The target is a GCN5 family acetyltransferase from Streptomyces.

Target sequence: MHLDPMVFRFTASGPSADTAFTRHAAEDGDRPADPFARRADLTKVGRVTVVRDRSALGPVIAGYFNASAPSSVPYGAALDEDDADWLADRLIEEDAPCVRSGGAGALLLKPTGAEPTWLFFGWSTPRG

Starting nanobody, numbered sequentially rather than by an antibody scheme: QVQLQESGGGLVQAGGSLRLSCAASGNISSSNPMGWYRQAPGKEREFVAGISGGGIAVYADSVKGRFTISRDNAKNTVYLQMNSLKPEDTAVYYCAVPASRPRFPRSNKLYWGQGTQVTVSS

The two are predicted to dock like this:
């Protein structure tokens, strides 16, 4: 069977990105595989990288105006979910180091609860 | 469709300040980016500033540090605070909103307002 990589994207909460990812992957692994609605195999993700560089957001936002401009968003800033989602799309499209070779990127989101919340993104093979 | 109504333009002495407003109505979301362009006589329309739905701002080099873009999502209104104005800032200022948020942007259509004149005298 040919199993092309597929994109994953989800939010999860935890005191660290590694903990939040691991909790979500365990919960996802407890659900049975569905060959007619395949999900990415999160057990194949070998590392989680917290992406702190926000410099790509400037070009992303300016690009909606057919323009080019840098941004001064602080390094590591917590992001609104929509802004994080656009940055994640850009990083996936560019095959950034955080998502290469079985990696997942993580972006810190603005707080909604007691624990930090993260947007995870990348790609992995479909569950079997 | 989106309709854009600019206000706040006028005549001001160099070094002065103005605040432009643009109210958006129609099929628009608080997630849409909003922005400003300007066009001086005989020149091409140029990007001035843009702001994401989440409040992240970007600026052209020529206005950085002097202009501040902000938005009020409850009113679907974008503002441009213009300080330390120079005669070179004289232009018609246009509000702009991208027509869509494409997953893979190629060239975005923009909705435009009618423009508001800003004139900075020396």
């Amino acid at each position: 069977m040919h199993l092309d990589p597929m994109v994953f994207r989800f939010t999860a909460s935890g005191p660290s990105a590694d903990t939040a990812f691991t909790r979500h992957a365990a919960e996802d692994g407890d659900r049975p595989a569905d060959p007619f609605a395949r999900r990415a195999d999160l057990t194949k993700v070998g590392r989680v990288t917290v992406v702190r560089d926000r410099s790509a957001l400037g070009p992303v936002i300016a690009g909606y105006f057919n323009a080019s401009a840098p941004s001064s968003v602080p390094y590591g800033a917590a992001l609104d979910e929509d802004d994080a989602d656009w940055l994640a799309d850009r990083l996936i499209e560019e095959d950034a180091p955080c998502v290469r070779s079985g990696g997942a990127g993580a972006l810190l989101l603005k707080p909604t609860g007691a624990e930090p919340t993260w947007l995870f993104f990348g790609w992995s093979t479909p569950r079997g | 469709q989106v309709q854009l109504q600019e206000s706040g333009g006028g005549l001001v002495q160099a070094g002065g300040s103005l605040r432009l407003s643009c109210a958006a109505s129609g099929n628009i979301s608080s997630s849409n980016p909003m922005g400003w362009y300007r066009q001086a006589p005989g020149k091409e329309r140029e990007f001035v500033a843009g702001i994401s739905g989440g409040g992240i701002a970007v600026y052209a080099d020529s206005v950085k540090g002097r202009f501040t873009i902000s938005r009020d999502n409850a009113k679907n209104t974008v503002y441009l605070q213009m300080n330390s104005l120079k005669p070179e800032d004289t232009a018609v200022y246009y509000c702009a909103v991208p027509a869509s948020r494409p997953r893979f942007p190629r060239s975005n259509k923009l909705y435009w307002g009618q423009g508001t004149q800003v004139t900075v005298s020396s």

All structures and effects on binding described here are computational predictions, not laboratory measurements.

The first candidate combines G35Y, S52V, G54Y and N108Q. In the starting nanobody, G35 grazes target F65, and G54 lies near target D80 and D83. S52 rests on target I61 and hydrogen-bonds to D83, while N108 hydrogen-bonds with target Y64 and N66. The set is predicted to be severely damaging, and no reliable complex emerges. Tyrosines may not fit where glycines sat, and valine cannot make the serine's hydrogen bond, but the effects cannot be separated.

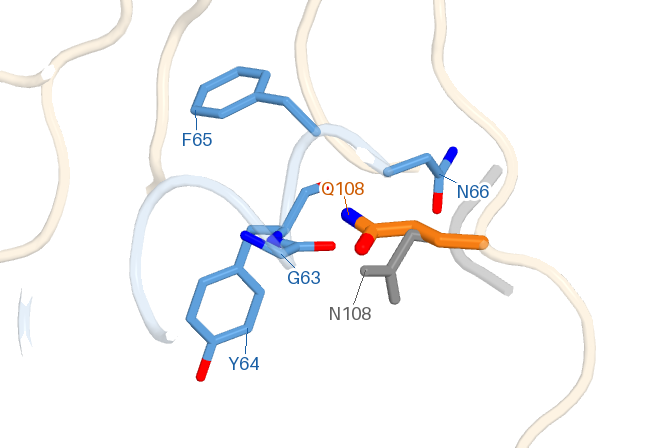
N108Q laid onto the parent's pose near target Y64, F65 and N66, with the old side chain gray, the new one orange and target residues blue. Each close-up shows one of several predicted models, with close polar atoms joined by dashes; the text follows the consensus of the predictions, so the two can differ.

Next comes P33L in CDR1, where the proline sits against target Y64, F65 and W86. This ranks better and becomes the parent. Leucine meets the same aromatic rings, and its longer, branched side chain probably fills the space between them more fully. Elsewhere, the hydrogen bond to target Y64 passes from binder N108 to the backbone of P102, and binder L110 eases away from F65.

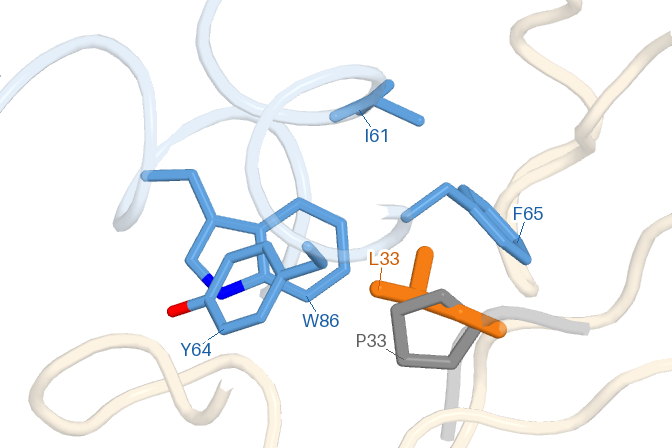
P33L among target I61, Y64, F65 and W86.

S52K replaces a CDR2 serine that, in this parent, hydrogen-bonds to target D83 and touches W86. The replacement is expected to hurt and is dropped. Lysine does form salt bridges with target D82 and D83 while lying against I61 and W86. Those charge pairs may not repay the cost of confining a long, charged side chain where a small hydroxyl already serves.

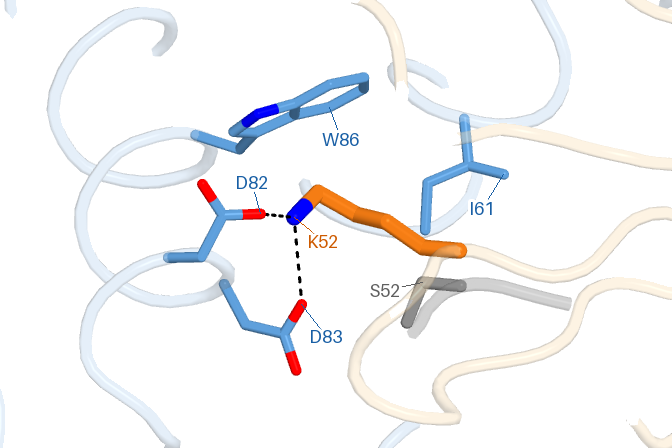
S52K with target I61, D82, D83 and W86.

V58L lengthens a CDR2 residue that contacts target G58, I61, A62 and S71. The modelled interface deteriorates, so valine stays. Leucine keeps the other partners but loses G58, suggesting that the compact valine sits more snugly against this target helix.

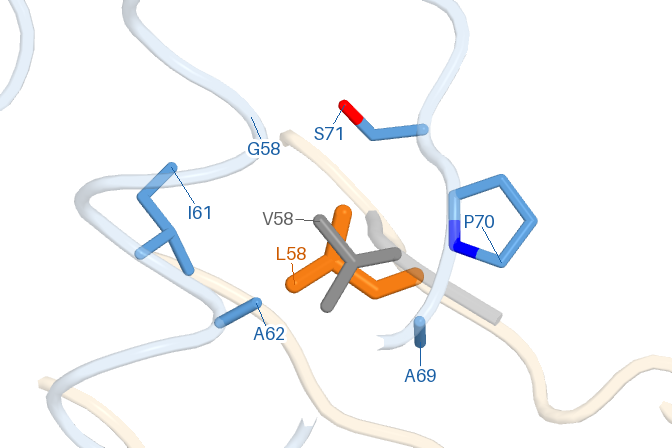
V58L beside target G58, I61, A62 and S71.

Another candidate carries N32L, L33G, G35L and F104L. Binder N32 and G35 only brush target D82 and F65 respectively, L33 occupies the aromatic cluster, and F104 has no consistent partner. It ranks far worse, with no dependable binding mode. Stripping away the side chain at 33 is a plausible cause, though crowding at 35 could also contribute.

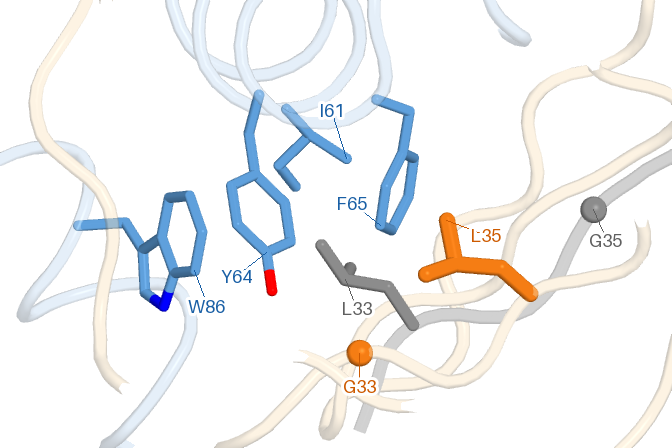
L33G and G35L near target I61, Y64, F65 and W86.

F104Y adds a hydroxyl to that unengaged CDR3 phenylalanine. It is predicted to be tolerated, without benefit, and the parent stands. The tyrosine reaches target E93, but this contact apparently adds little.

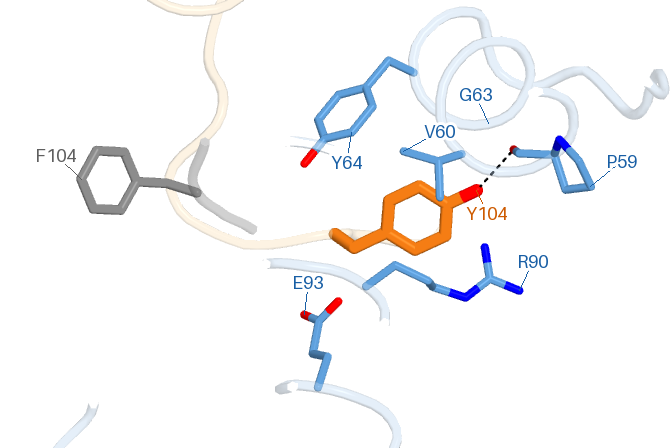
F104Y near target R90 and E93, with the old binder laid onto the new pose.

G50E, S100L, S107R and L110I are then tried together. Binder G50 skims target F65, S100 skims Y64, L110 lightly meets Y64, F65 and N66, and S107 makes no lasting contact. These replacements are expected to hurt badly, and the nanobody finds no convincing placement. A carboxylate beside the greasy F65 is one suspect, although it is not tested alone.

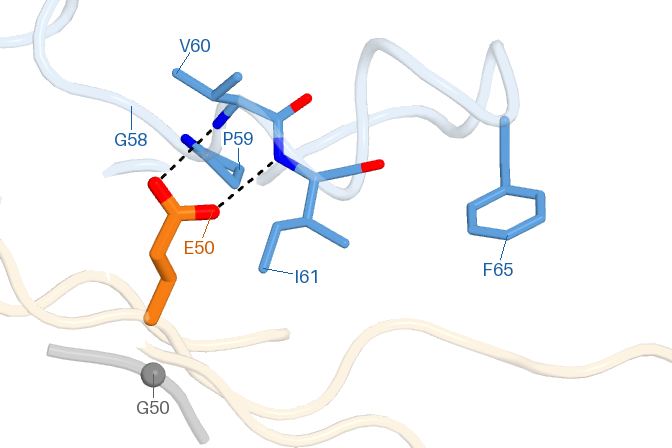
G50E near target V60, I61 and F65.

The following candidate makes G50Y, G54R, R103N and N108H. G50 again borders target F65, and the G54 backbone hydrogen-bonds to target D80 and K110. R103 forms a salt bridge with target D85, and N108 rests on N66 with a backbone hydrogen bond. The modelled interface deteriorates sharply, leaving no trustworthy pose to inspect. Bulk at the two glycines or loss of the salt bridge could each be responsible.

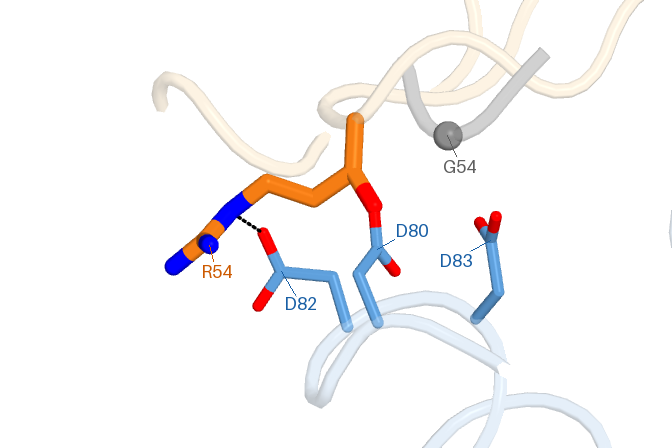
G54R beside target D80, D82 and D83.

N108G removes the CDR3 side chain that lies against target N66. The ranking is essentially unchanged, and the parent is kept. Glycine hardly reaches N66, but binder S107 now hydrogen-bonds to it, while F104 and P105 pick up target E93 and V60. The loop seems able to compensate.

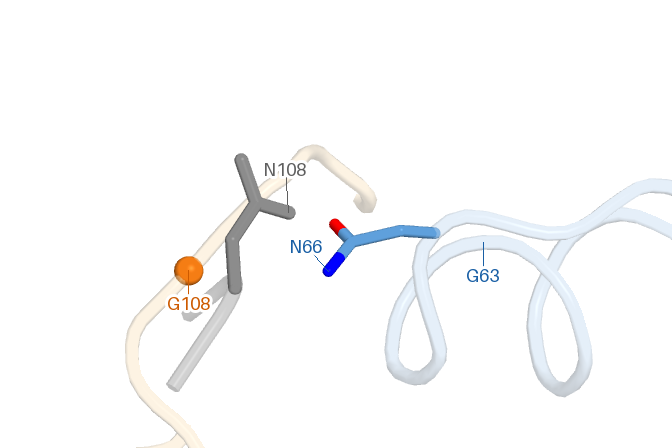
N108G with target G63 and N66.

L33W, S100P, F104L and R106D arrive as a group. L33 sits among the target's aromatic rings, S100 grazes Y64, R106 leans on Y64, and F104 has no stable contact. The combination is predicted to be highly damaging, and its docking is uncertain. Tryptophan may overfill the space at 33, but a new proline and a charge reversal in CDR3 could matter as much.

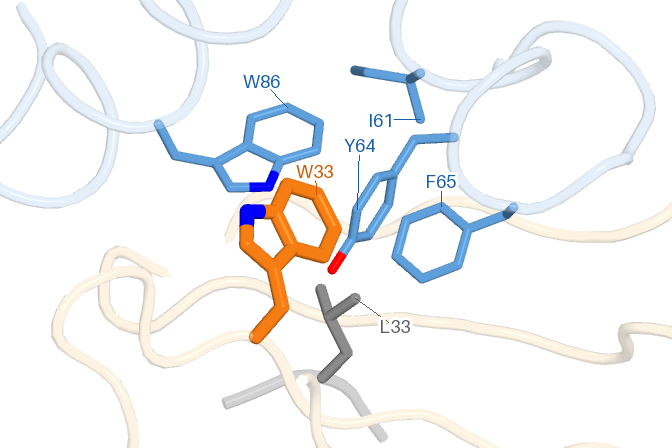
L33W among target I61, Y64, F65 and W86.

R106P on its own replaces the arginine that leans on target Y64. It is expected neither to help nor to hurt, so the parent remains. Proline makes no persistent contact, which implies that the arginine's contribution is dispensable.

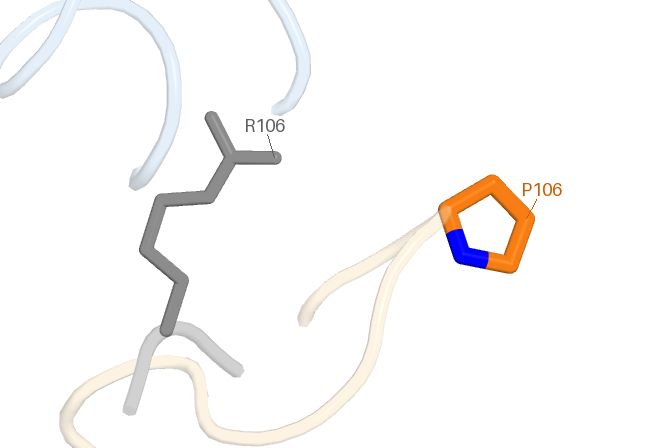
R106P with the old binder laid onto the new pose and no target residue close enough to draw.

N32P is now combined with F104Y, R106P and N108G. In the parent, N32 brushes target D82, F104 is free, R106 touches Y64 and N108 engages N66. The modelled interface improves, and all four replacements pass into the new parent. Y104 lies along target D89, R90 and E93, P106 meets G63 and Y64, and G108 keeps the backbone hydrogen bond to N66. Binder L33 also gains target I61, and L110 returns to F65.

P32 itself has no regular partner, so any benefit from it is probably through the shape of CDR1. The other three replacements were each neutral alone, but the gain could come from their combination as easily as from N32P.

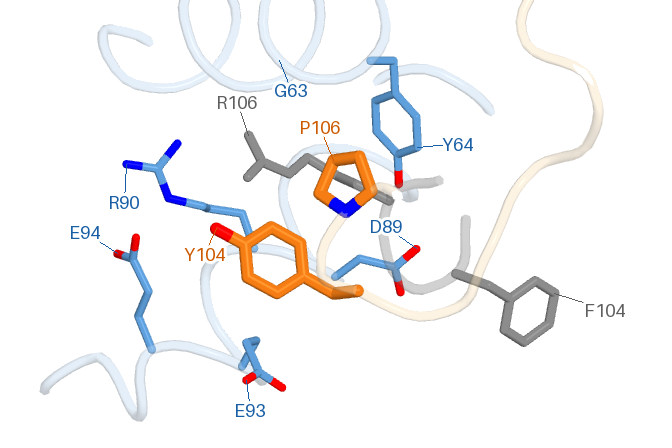
F104Y and R106P near target G63, Y64, D89, R90 and E93, with the old binder laid onto the new pose.

P102S alters a CDR3 proline that now only grazes target Y64. This ranks level with the parent and is not kept. The serine's backbone hydrogen-bonds to Y64, perhaps offsetting some lost loop rigidity.

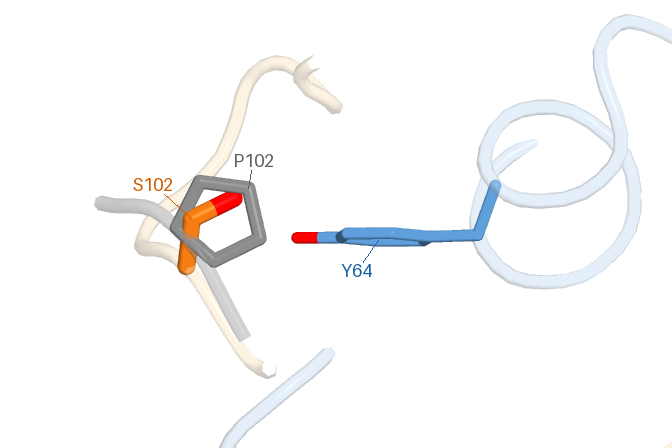
P102S next to target Y64.

A further candidate has L33P, I56L, P98D and G108P. Binder L33 contacts target I61, Y64, F65 and W86, and I56 contacts I61, V73 and D83. P98 rests on target Y64 and F65, and the G108 backbone bonds to N66. It ranks much worse. P33 and D98 both lose F65, as does the ring of framework Y37. L56 keeps I61 and reaches L57 but gives up V73 and D83, while P108 trades the N66 bond for contact with Y64. Weakened packing around target F65 is a likely explanation, though no single replacement can be blamed.

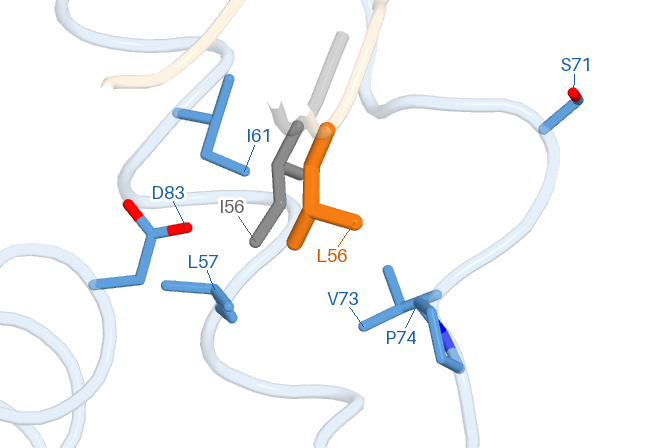
I56L with target L57, I61, V73 and D83.

Y104N shortens the tyrosine lying along target D89, R90 and E93. The replacement is predicted to be advantageous and is carried forward. Asparagine has no steady partner, and binder P106 and G108 lose their contacts too. Instead, binder S100 settles on target Y64, P102 on D85 and R103 against R9. The contacts do not clearly explain the gain, although a smaller, polar residue may let CDR3 seat differently.

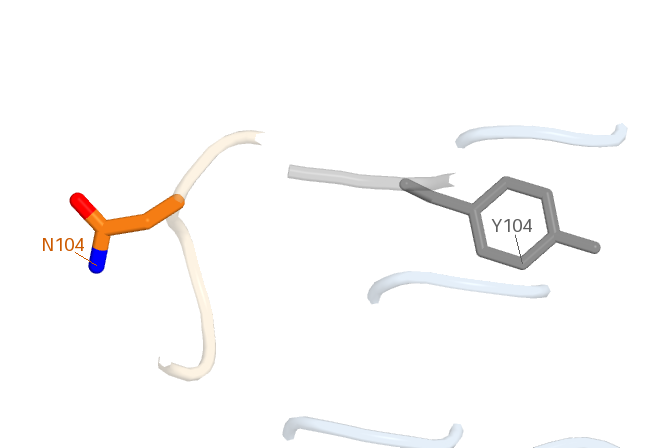
Y104N with the old binder laid onto the new pose and no target residue near enough to show.

This candidate is the best overall, carrying N32P, P33L, F104N, R106P and N108G. It ranks far better than the start, with a confidently predicted interface.

Its sequence is: QVQLQESGGGLVQAGGSLRLSCAASGNISSSPLMGWYRQAPGKEREFVAGISGGGIAVYADSVKGRFTISRDNAKNTVYLQMNSLKPEDTAVYYCAVPASRPRNPPSGKLYWGQGTQVTVSS

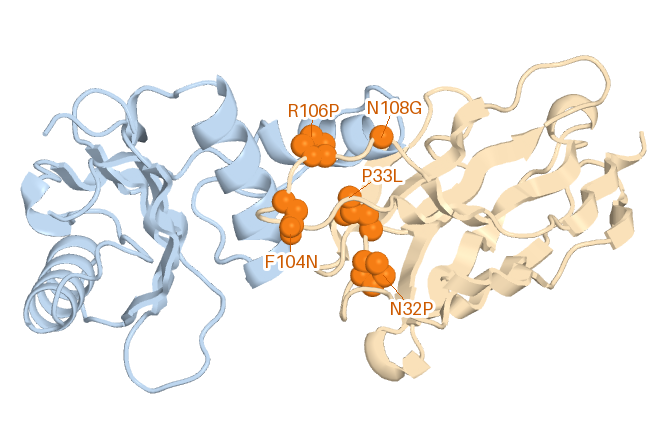
The final complex, with the target pale blue, the binder pale orange and side chains that differ from the start as orange spheres.

The predictions favor a binder that covers the target's hydrophobic patch of I61, Y64, F65 and W86. Leucine at binder position 33 suits its aromatic rings, supported by P98 and by framework Y37 and F47 around target F65, with Y37 also hydrogen-bonding to that residue's backbone. In CDR2, the branched I56 and compact V58 cover the helix around target I61.

At the acidic rim, the modelled interface uses a small hydroxyl at 52 and the backbone of G54 to bond with target D83. Binder R103 forms salt bridges with target E81 and D85, despite the like charge of nearby R9. Positions 104, 106 and 108 need no firm target contact, and the predictions prefer asparagine to tyrosine at 104.

Lysine at 52 and leucine at 58 are each predicted to weaken binding. Enlarging binder G35, G50 or G54, or putting glycine or tryptophan at 33, also looks risky, although that evidence comes only from candidates with several replacements.